# Nanobody variants against a helical site on a PH domain-containing protein

The target was a PH domain-containing protein, and the sequence used may represent just one of its domains.

Target sequence: MRLETYFEHDSDDQILQKRSHDELKLWLQQINYNVEESDRLAKISSNVLKDRALRDAFLEMITYMQDVLKELKAYEKSMPNYKECDHLECDMFYINKHQSIGHKYLNTIKGYQKIKDTFYSQFLH

Starting nanobody: QLQLVESGGGLVQAGGSMRLSCAASRNILFYVMGWHRQAPGKQRELVAKIKDKKPDYADSVKGRFTISRDNTKNTVYLQMNSLKVEDTAVYYCAAESEFAPRTYWGQGTQVTVSS

Here is the predicted structure of the unmutated complex.
Amino acid sequence: MRLETYFEHDSDDQILQKRSHDELKLWLQQINYNVEESDRLAKISSNVLKDRALRDAFLEMITYMQDVLKELKAYEKSMPNYKECDHLECDMFYINKHQSIGHKYLNTIKGYQKIKDTFYSQFLH
Amino acid sequence: QLQLVESGGGLVQAGGSMRLSCAASRNILFYVMGWHRQAPGKQRELVAKIKDKKPDYADSVKGRFTISRDNTKNTVYLQMNSLKVEDTAVYYCAAESEFAPRTYWGQGTQVTVSS
Repeated sequence: MRLETYFEHDSDDQILQKRSHDELKLWLQQINYNVEESDRLAKISSNVLKDRALRDAFLEMITYMQDVLKELKAYEKSMPNYKECDHLECDMFYINKHQSIGHKYLNTIKGYQKIKDTFYSQFLH
Repeated sequence: QLQLVESGGGLVQAGGSMRLSCAASRNILFYVMGWHRQAPGKQRELVAKIKDKKPDYADSVKGRFTISRDNTKNTVYLQMNSLKVEDTAVYYCAAESEFAPRTYWGQGTQVTVSS
């Protein structure tokens, strides 16, 4: 008889995978928007503020965020393999991977907020 | 990418002085610049860093070493005075972006302090 163990495990895995994928979609959307915004802010820094150092900082941030997008997309491609997890060590691997990538996402957002604060300071003082 | 090139290393007698330079390929205004060192068989350790005009030093070098930066020349310096044999190491220049969580490293310059 295998009914009891079969039910519980599959439901938990489906819930965790959906939550992780939905969160990843939000991260991808946010980074893509920030890349487009950074391009506009780099142009304003150069053409309006005449600030080459700030323009270069936005361009470097774009390159970094594009690398983060590559990592997020690679993680998204690996998510179907999570369905094949059948033991605790495998489940913990994917939980830890999601947390690690999420930490990288959050650090990226913090750095982006900081460069935007630097940009805004050119107008407020 | 930001490139860093160290210079000024070499052989020096204990009690002597030496100045290291690090030339950056781009503007360093938005970087925390620093020097790290790695002696044979030891882990790389922070020696000094400078954010804007605020330096910070490892305890082992306080009062002997001075870090400074010239943003107009995209260059960072490490003045090393009262050198000791235990200061012997490969010295690396580092640039830590204030915005992107990235650190750039030079190739290193050897400093050898003879007794």

The site was mostly helical. On the target, A53, L54, A57, Y64 and I115 offered surfaces for packing, interspersed with the acidic E60 and D67 and the basic K114. The nanobody met them chiefly through its CDR1 and CDR3 loops. Numbering is sequential along each chain and follows no antibody convention.

All structures and binding outcomes described here were computed, not measured. Each step made one edit to the running best and was compared with it.

## Step 1: E98→K

Binder E98, in CDR3, had a backbone hydrogen bond with target K114. The short version for E98→K: likely better binding. The edit was kept. The new lysine only grazed K114, so the gain probably had another source, perhaps a better charge match with the site's acidic residues.

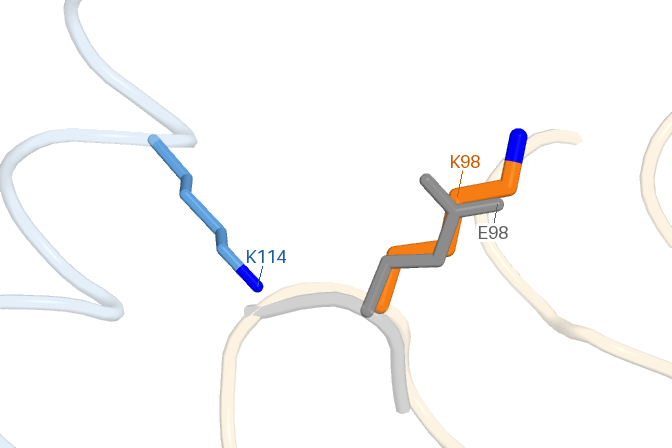
E98→K beside target K114, with the old side chain in gray, the new one in orange and the target in blue. Throughout, dashed lines are the polar contacts of just the one model drawn; the text follows the consensus of the predictions, so the two can differ.

## Step 2: Y104→K

Binder Y104, in CDR3, lay against target E60 and hydrogen-bonded to it. What Y104→K produced, in the prediction, was essentially unaltered binding, and the tyrosine stayed. Lysine formed a salt bridge with E60, while binder Y31 lost its hydrogen bond and packing there. The gain and losses may have cancelled.

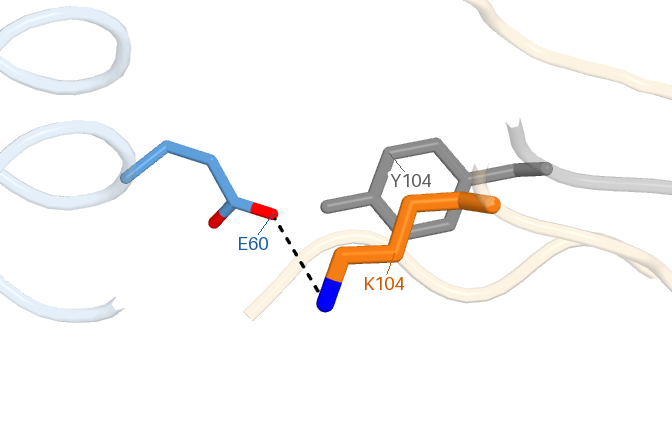
Y104→K beside target E60.

## Step 3: S97→N

Binder S97, in CDR3, made only glancing contact with target E60. As a consequence of S97→N, predicted binding worsened, and the edit was dropped. Asparagine hydrogen-bonded to E60, but binder Y31 no longer rested against that residue, nor binder R102 against target Y64. The new bond apparently did not repay the disturbed packing.

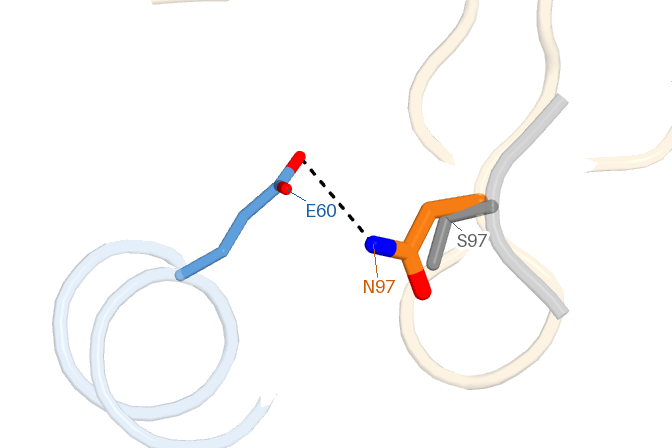
S97→N beside target E60.

## Step 4: F99→L

Binder F99, in CDR3, sat among target A57, K114, I115 and T118. The short version for F99→L: likely far worse binding. Phenylalanine stayed. The variant could not be placed on the target with confidence, so its contacts were unknown. Leucine is also hydrophobic, which suggested that the ring's size or flat shape mattered.

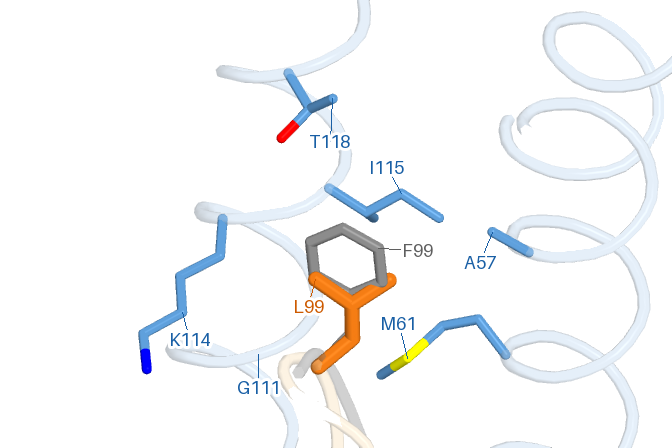
F99→L laid onto the earlier design's pose, among target A57, K114, I115 and T118.

## Step 5: F30→Y

Binder F30, in CDR1, covered target A53, L54, A57 and T118. What F30→Y produced was tighter predicted binding, and the variant became the running best. Tyrosine retained the contacts with A53, L54 and T118 and hydrogen-bonded to D51, in a target loop. Binder S97 also gained a hydrogen bond to target E60. The likely advantage was a polar contact added at little cost to the ring's packing.

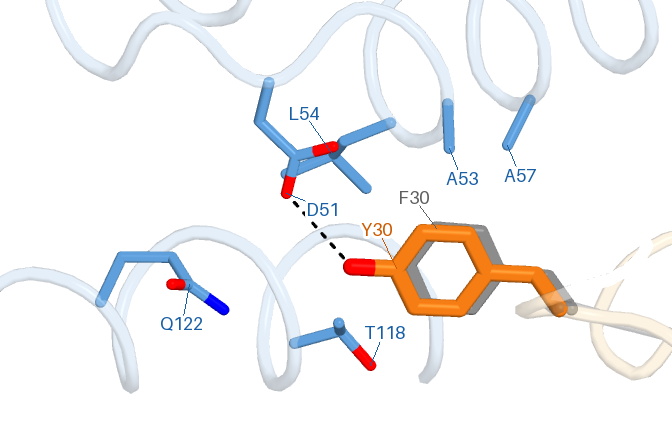
F30→Y among target D51, A53, L54, A57 and T118.

## Step 6: L29→K

Binder L29, in CDR1, had no consistent contact with the target. With L29→K, modelled binding improved, and the edit was carried forward. Lysine formed a salt bridge with target D51 and lay against A53. Binder K98 gained a backbone hydrogen bond with target K114, although binder K51, in CDR2, also came near that like charge. Lysine probably helped by offering both a charged tip for the acid and a hydrocarbon stem for the alanine.

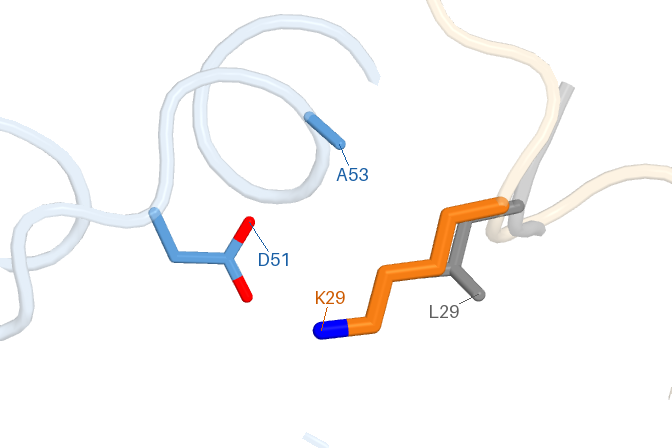
L29→K beside target D51 and A53.

## Step 7: Y31→T

Binder Y31, in CDR1, hydrogen-bonded to target E60 and rested against it. In short, Y31→T likely meant worse binding, and it was not kept. Threonine found no lasting partner on the target. It has a hydroxyl too, but its side chain was presumably too short to reach the glutamate.

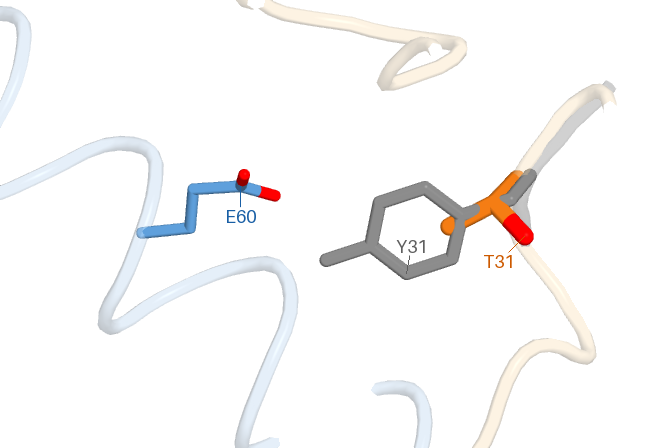
Y31→T beside target E60.

## Step 8: F99→Q

Binder F99 still lay against target A57, K114, I115 and T118. What F99→Q produced was far weaker predicted binding, so the running best stood. No reliable bound arrangement emerged. A flexible polar amide was probably a poor substitute for an aromatic ring against this largely nonpolar patch.

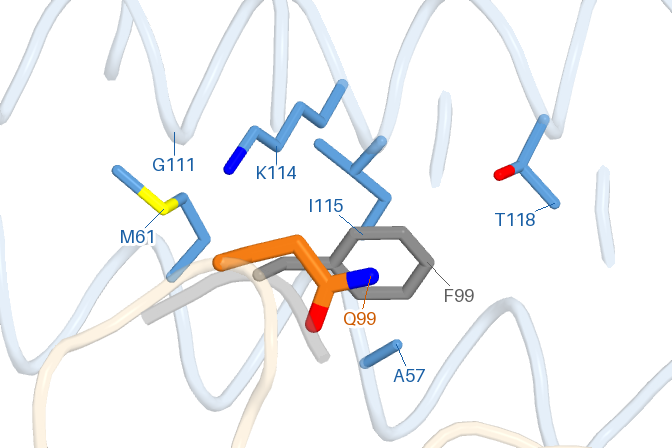
F99→Q with target A57, K114, I115 and T118.

## Step 9: Y104→R

Binder Y104 retained its hydrogen bond and packing with target E60. After Y104→R, predicted binding held about level, and the edit was not adopted. Arginine lay along E60, formed a salt bridge with it and hydrogen-bonded to target T63. Binder Y30 and P101 gained packing with target A57 and N107 respectively, but binder K29 and Y30 lost their bonds to target D51. As with lysine here, a new ion pair seemed to be offset by losses elsewhere.

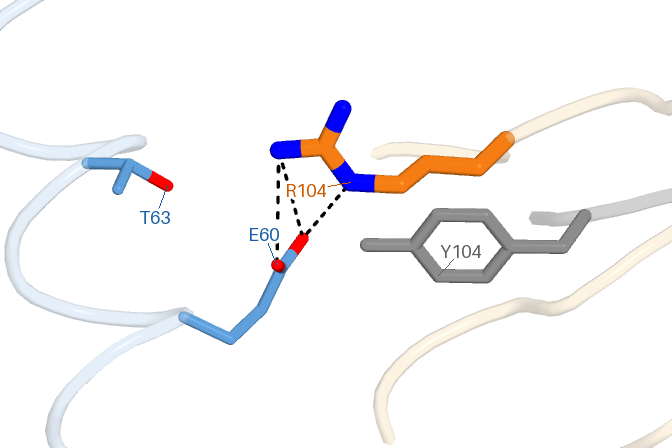
Y104→R beside target E60 and T63.

## Step 10: S97→F

In the running best, binder S97 hydrogen-bonded to target E60. The short version for S97→F: likely better binding. The edit was kept. The ring spread across target A57, E60 and M61, binder Y30 reached A57, and binder R102 gained a salt bridge with E60. Binder K51 no longer sat close to target K114, while K29 and Y30 gave up their bonds to target D51. Broader packing and better charge pairing plausibly outweighed the lost polar contacts.

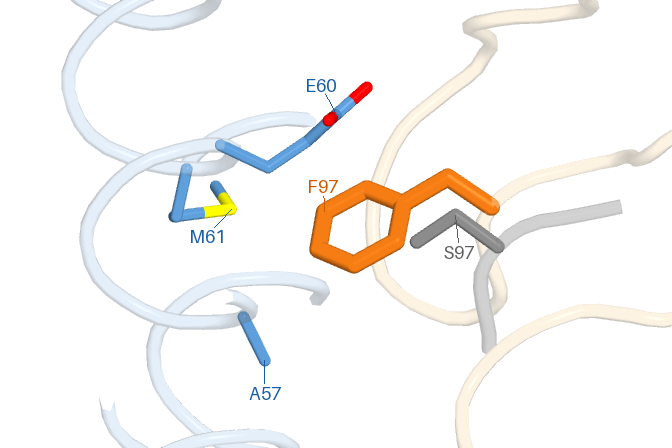
S97→F among target A57, E60 and M61.

## Step 11: A100→Q

Binder A100, in CDR3, nestled against target M61 and Y64. What A100→Q produced was weaker computed binding, and alanine stayed. Glutamine kept both contacts and hydrogen-bonded to the backbone of target T108, but the salt bridge from binder R102 to target E60 disappeared. The larger side chain may have shifted the loop enough to cost more than it gained.

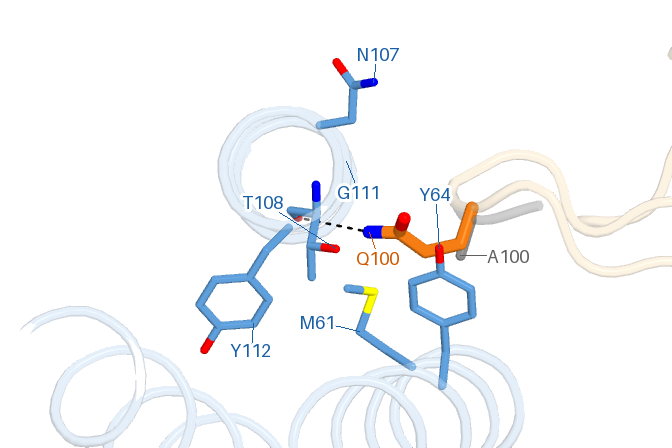
A100→Q among target M61, Y64 and T108.

## Step 12: F97→L

Binder F97 spanned target A57, E60 and M61. With F97→L, predicted binding worsened, and the edit was set aside. Leucine touched A57 and E60 but missed M61, and binder Y31 lost its hydrogen bond to E60. Binder Y30 regained its bond to target D51 and binder F99 packed more widely, but these gains apparently did not make up for the losses.

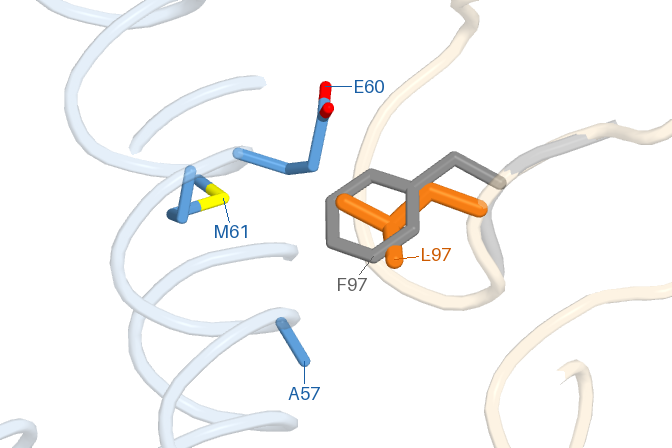
F97→L among target A57, E60 and M61.

## Step 13: F97→H

The same binder ring, lying over target A57, E60 and M61, was next exchanged for histidine. In short, F97→H likely meant far worse binding, and phenylalanine remained. Histidine touched A57 and E60 and hydrogen-bonded to both, to A57 through its backbone. The CDR1 bonds to target D51 also returned. However, neither H97 nor binder A100 covered M61, and binder R102 lost its salt bridge with E60. The patch seemed to favor nonpolar coverage over additional hydrogen bonds, whose partners must first shed water.

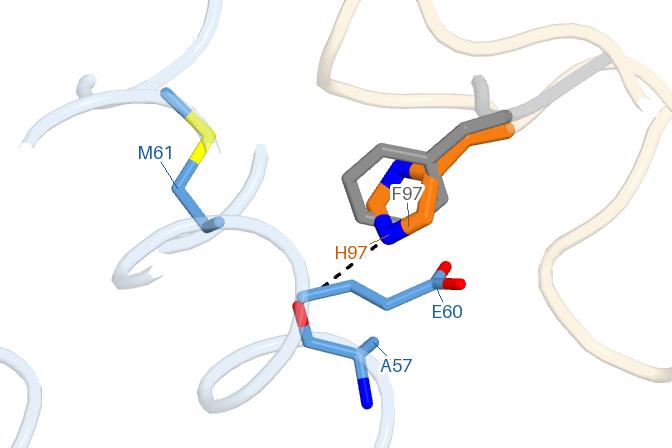
F97→H among target A57, E60 and M61.

## Step 14: Y31→T

Binder Y31, now in a design containing F97, hydrogen-bonded to target E60. What Y31→T produced in this setting was again weaker predicted binding, and tyrosine was retained. Threonine made no persistent contact, and binder A100 lost its packing with target M61. The same result in two backgrounds supported the inference that this position needed reach.

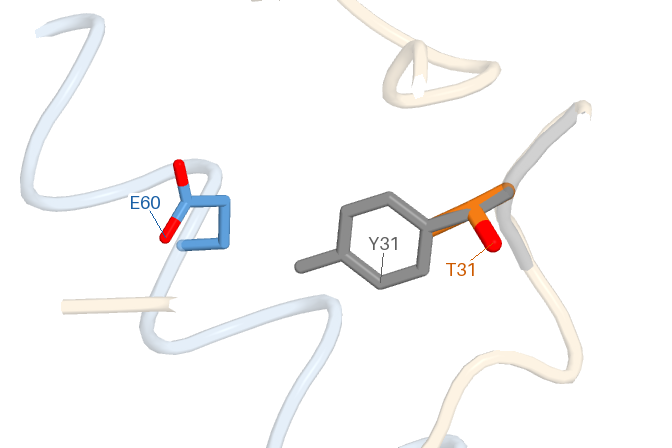
Y31→T beside target E60.

## Step 15: F99→S

Binder F99 now rested against target K114 and I115. As a consequence of F99→S, modelled binding worsened greatly, and the edit was dropped. Serine touched target G111 and I115, and binder F97 also reached I115, but the packing of position 99 against K114 was gone, as was that of binder A100 against target M61. So small a side chain probably left much of the ring's space unfilled.

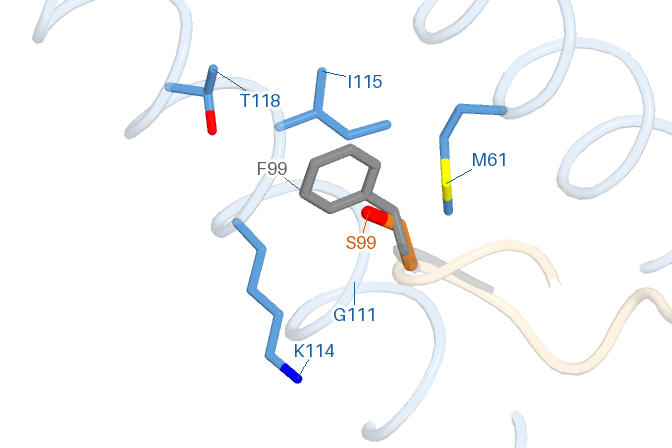
F99→S among target G111, K114 and I115.

## Step 16: F97→M

Binder F97 still covered target A57, E60 and M61. The short version for F97→M: likely far worse binding. The running best was unchanged. Methionine lay against E60 alone, binder Y31 and R102 lost their bonds to that glutamate, and binder A100 parted from M61. A flexible chain, though hydrophobic, apparently could not support the neighboring contacts as the rigid phenyl ring had.

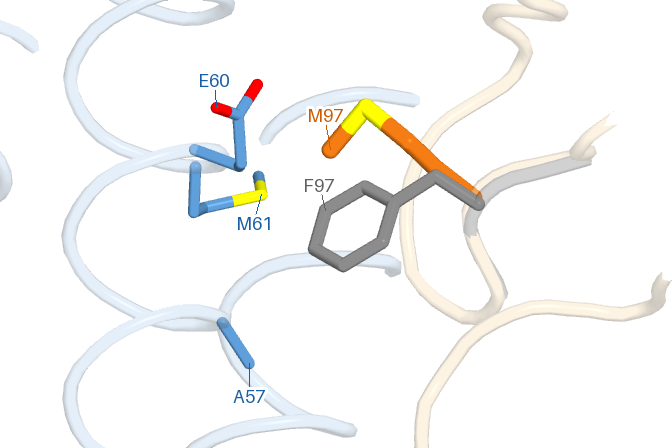
F97→M among target A57, E60 and M61.

## The design with L29→K, F30→Y, S97→F and E98→K

The overall best was the design from step 10. It had a confidently modelled interface and was predicted to bind far better than the starting nanobody.

Final sequence: QLQLVESGGGLVQAGGSMRLSCAASRNIKYYVMGWHRQAPGKQRELVAKIKDKKPDYADSVKGRFTISRDNTKNTVYLQMNSLKVEDTAVYYCAAEFKFAPRTYWGQGTQVTVSS

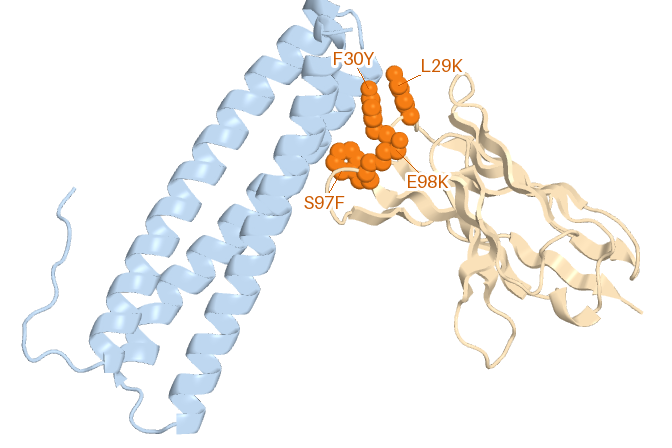
The whole final complex, with the target in pale blue, the binder in pale orange and the side chains that differ from the start as orange spheres.

The predictions favored a binder with phenylalanines at CDR3 positions 97 and 99, the first covering target A57, E60 and M61 and the second meeting target K114 and I115. Beside them, alanine suited position 100, against target M61 and Y64, better than glutamine did. In CDR1, tyrosine was preferred at 30, over target A53, L54, A57 and T118, and lysine at 29, beside A53, although their bonds to target D51 did not persist in the final design. Lysine was also preferred to glutamate at 98, for reasons the contacts did not explain.

Target E60 was the polar focus, engaged by binder Y31, Y104 and R102, which also paired with target D67. The predictions favored the long reach of tyrosine at 31, whereas 104 accepted lysine or arginine without clear benefit. They weighed against shortening position 31, against replacing either phenylalanine with an aliphatic or polar side chain, and against adding hydrogen bonds at 97 or 100 at the expense of neighboring packing and salt bridges.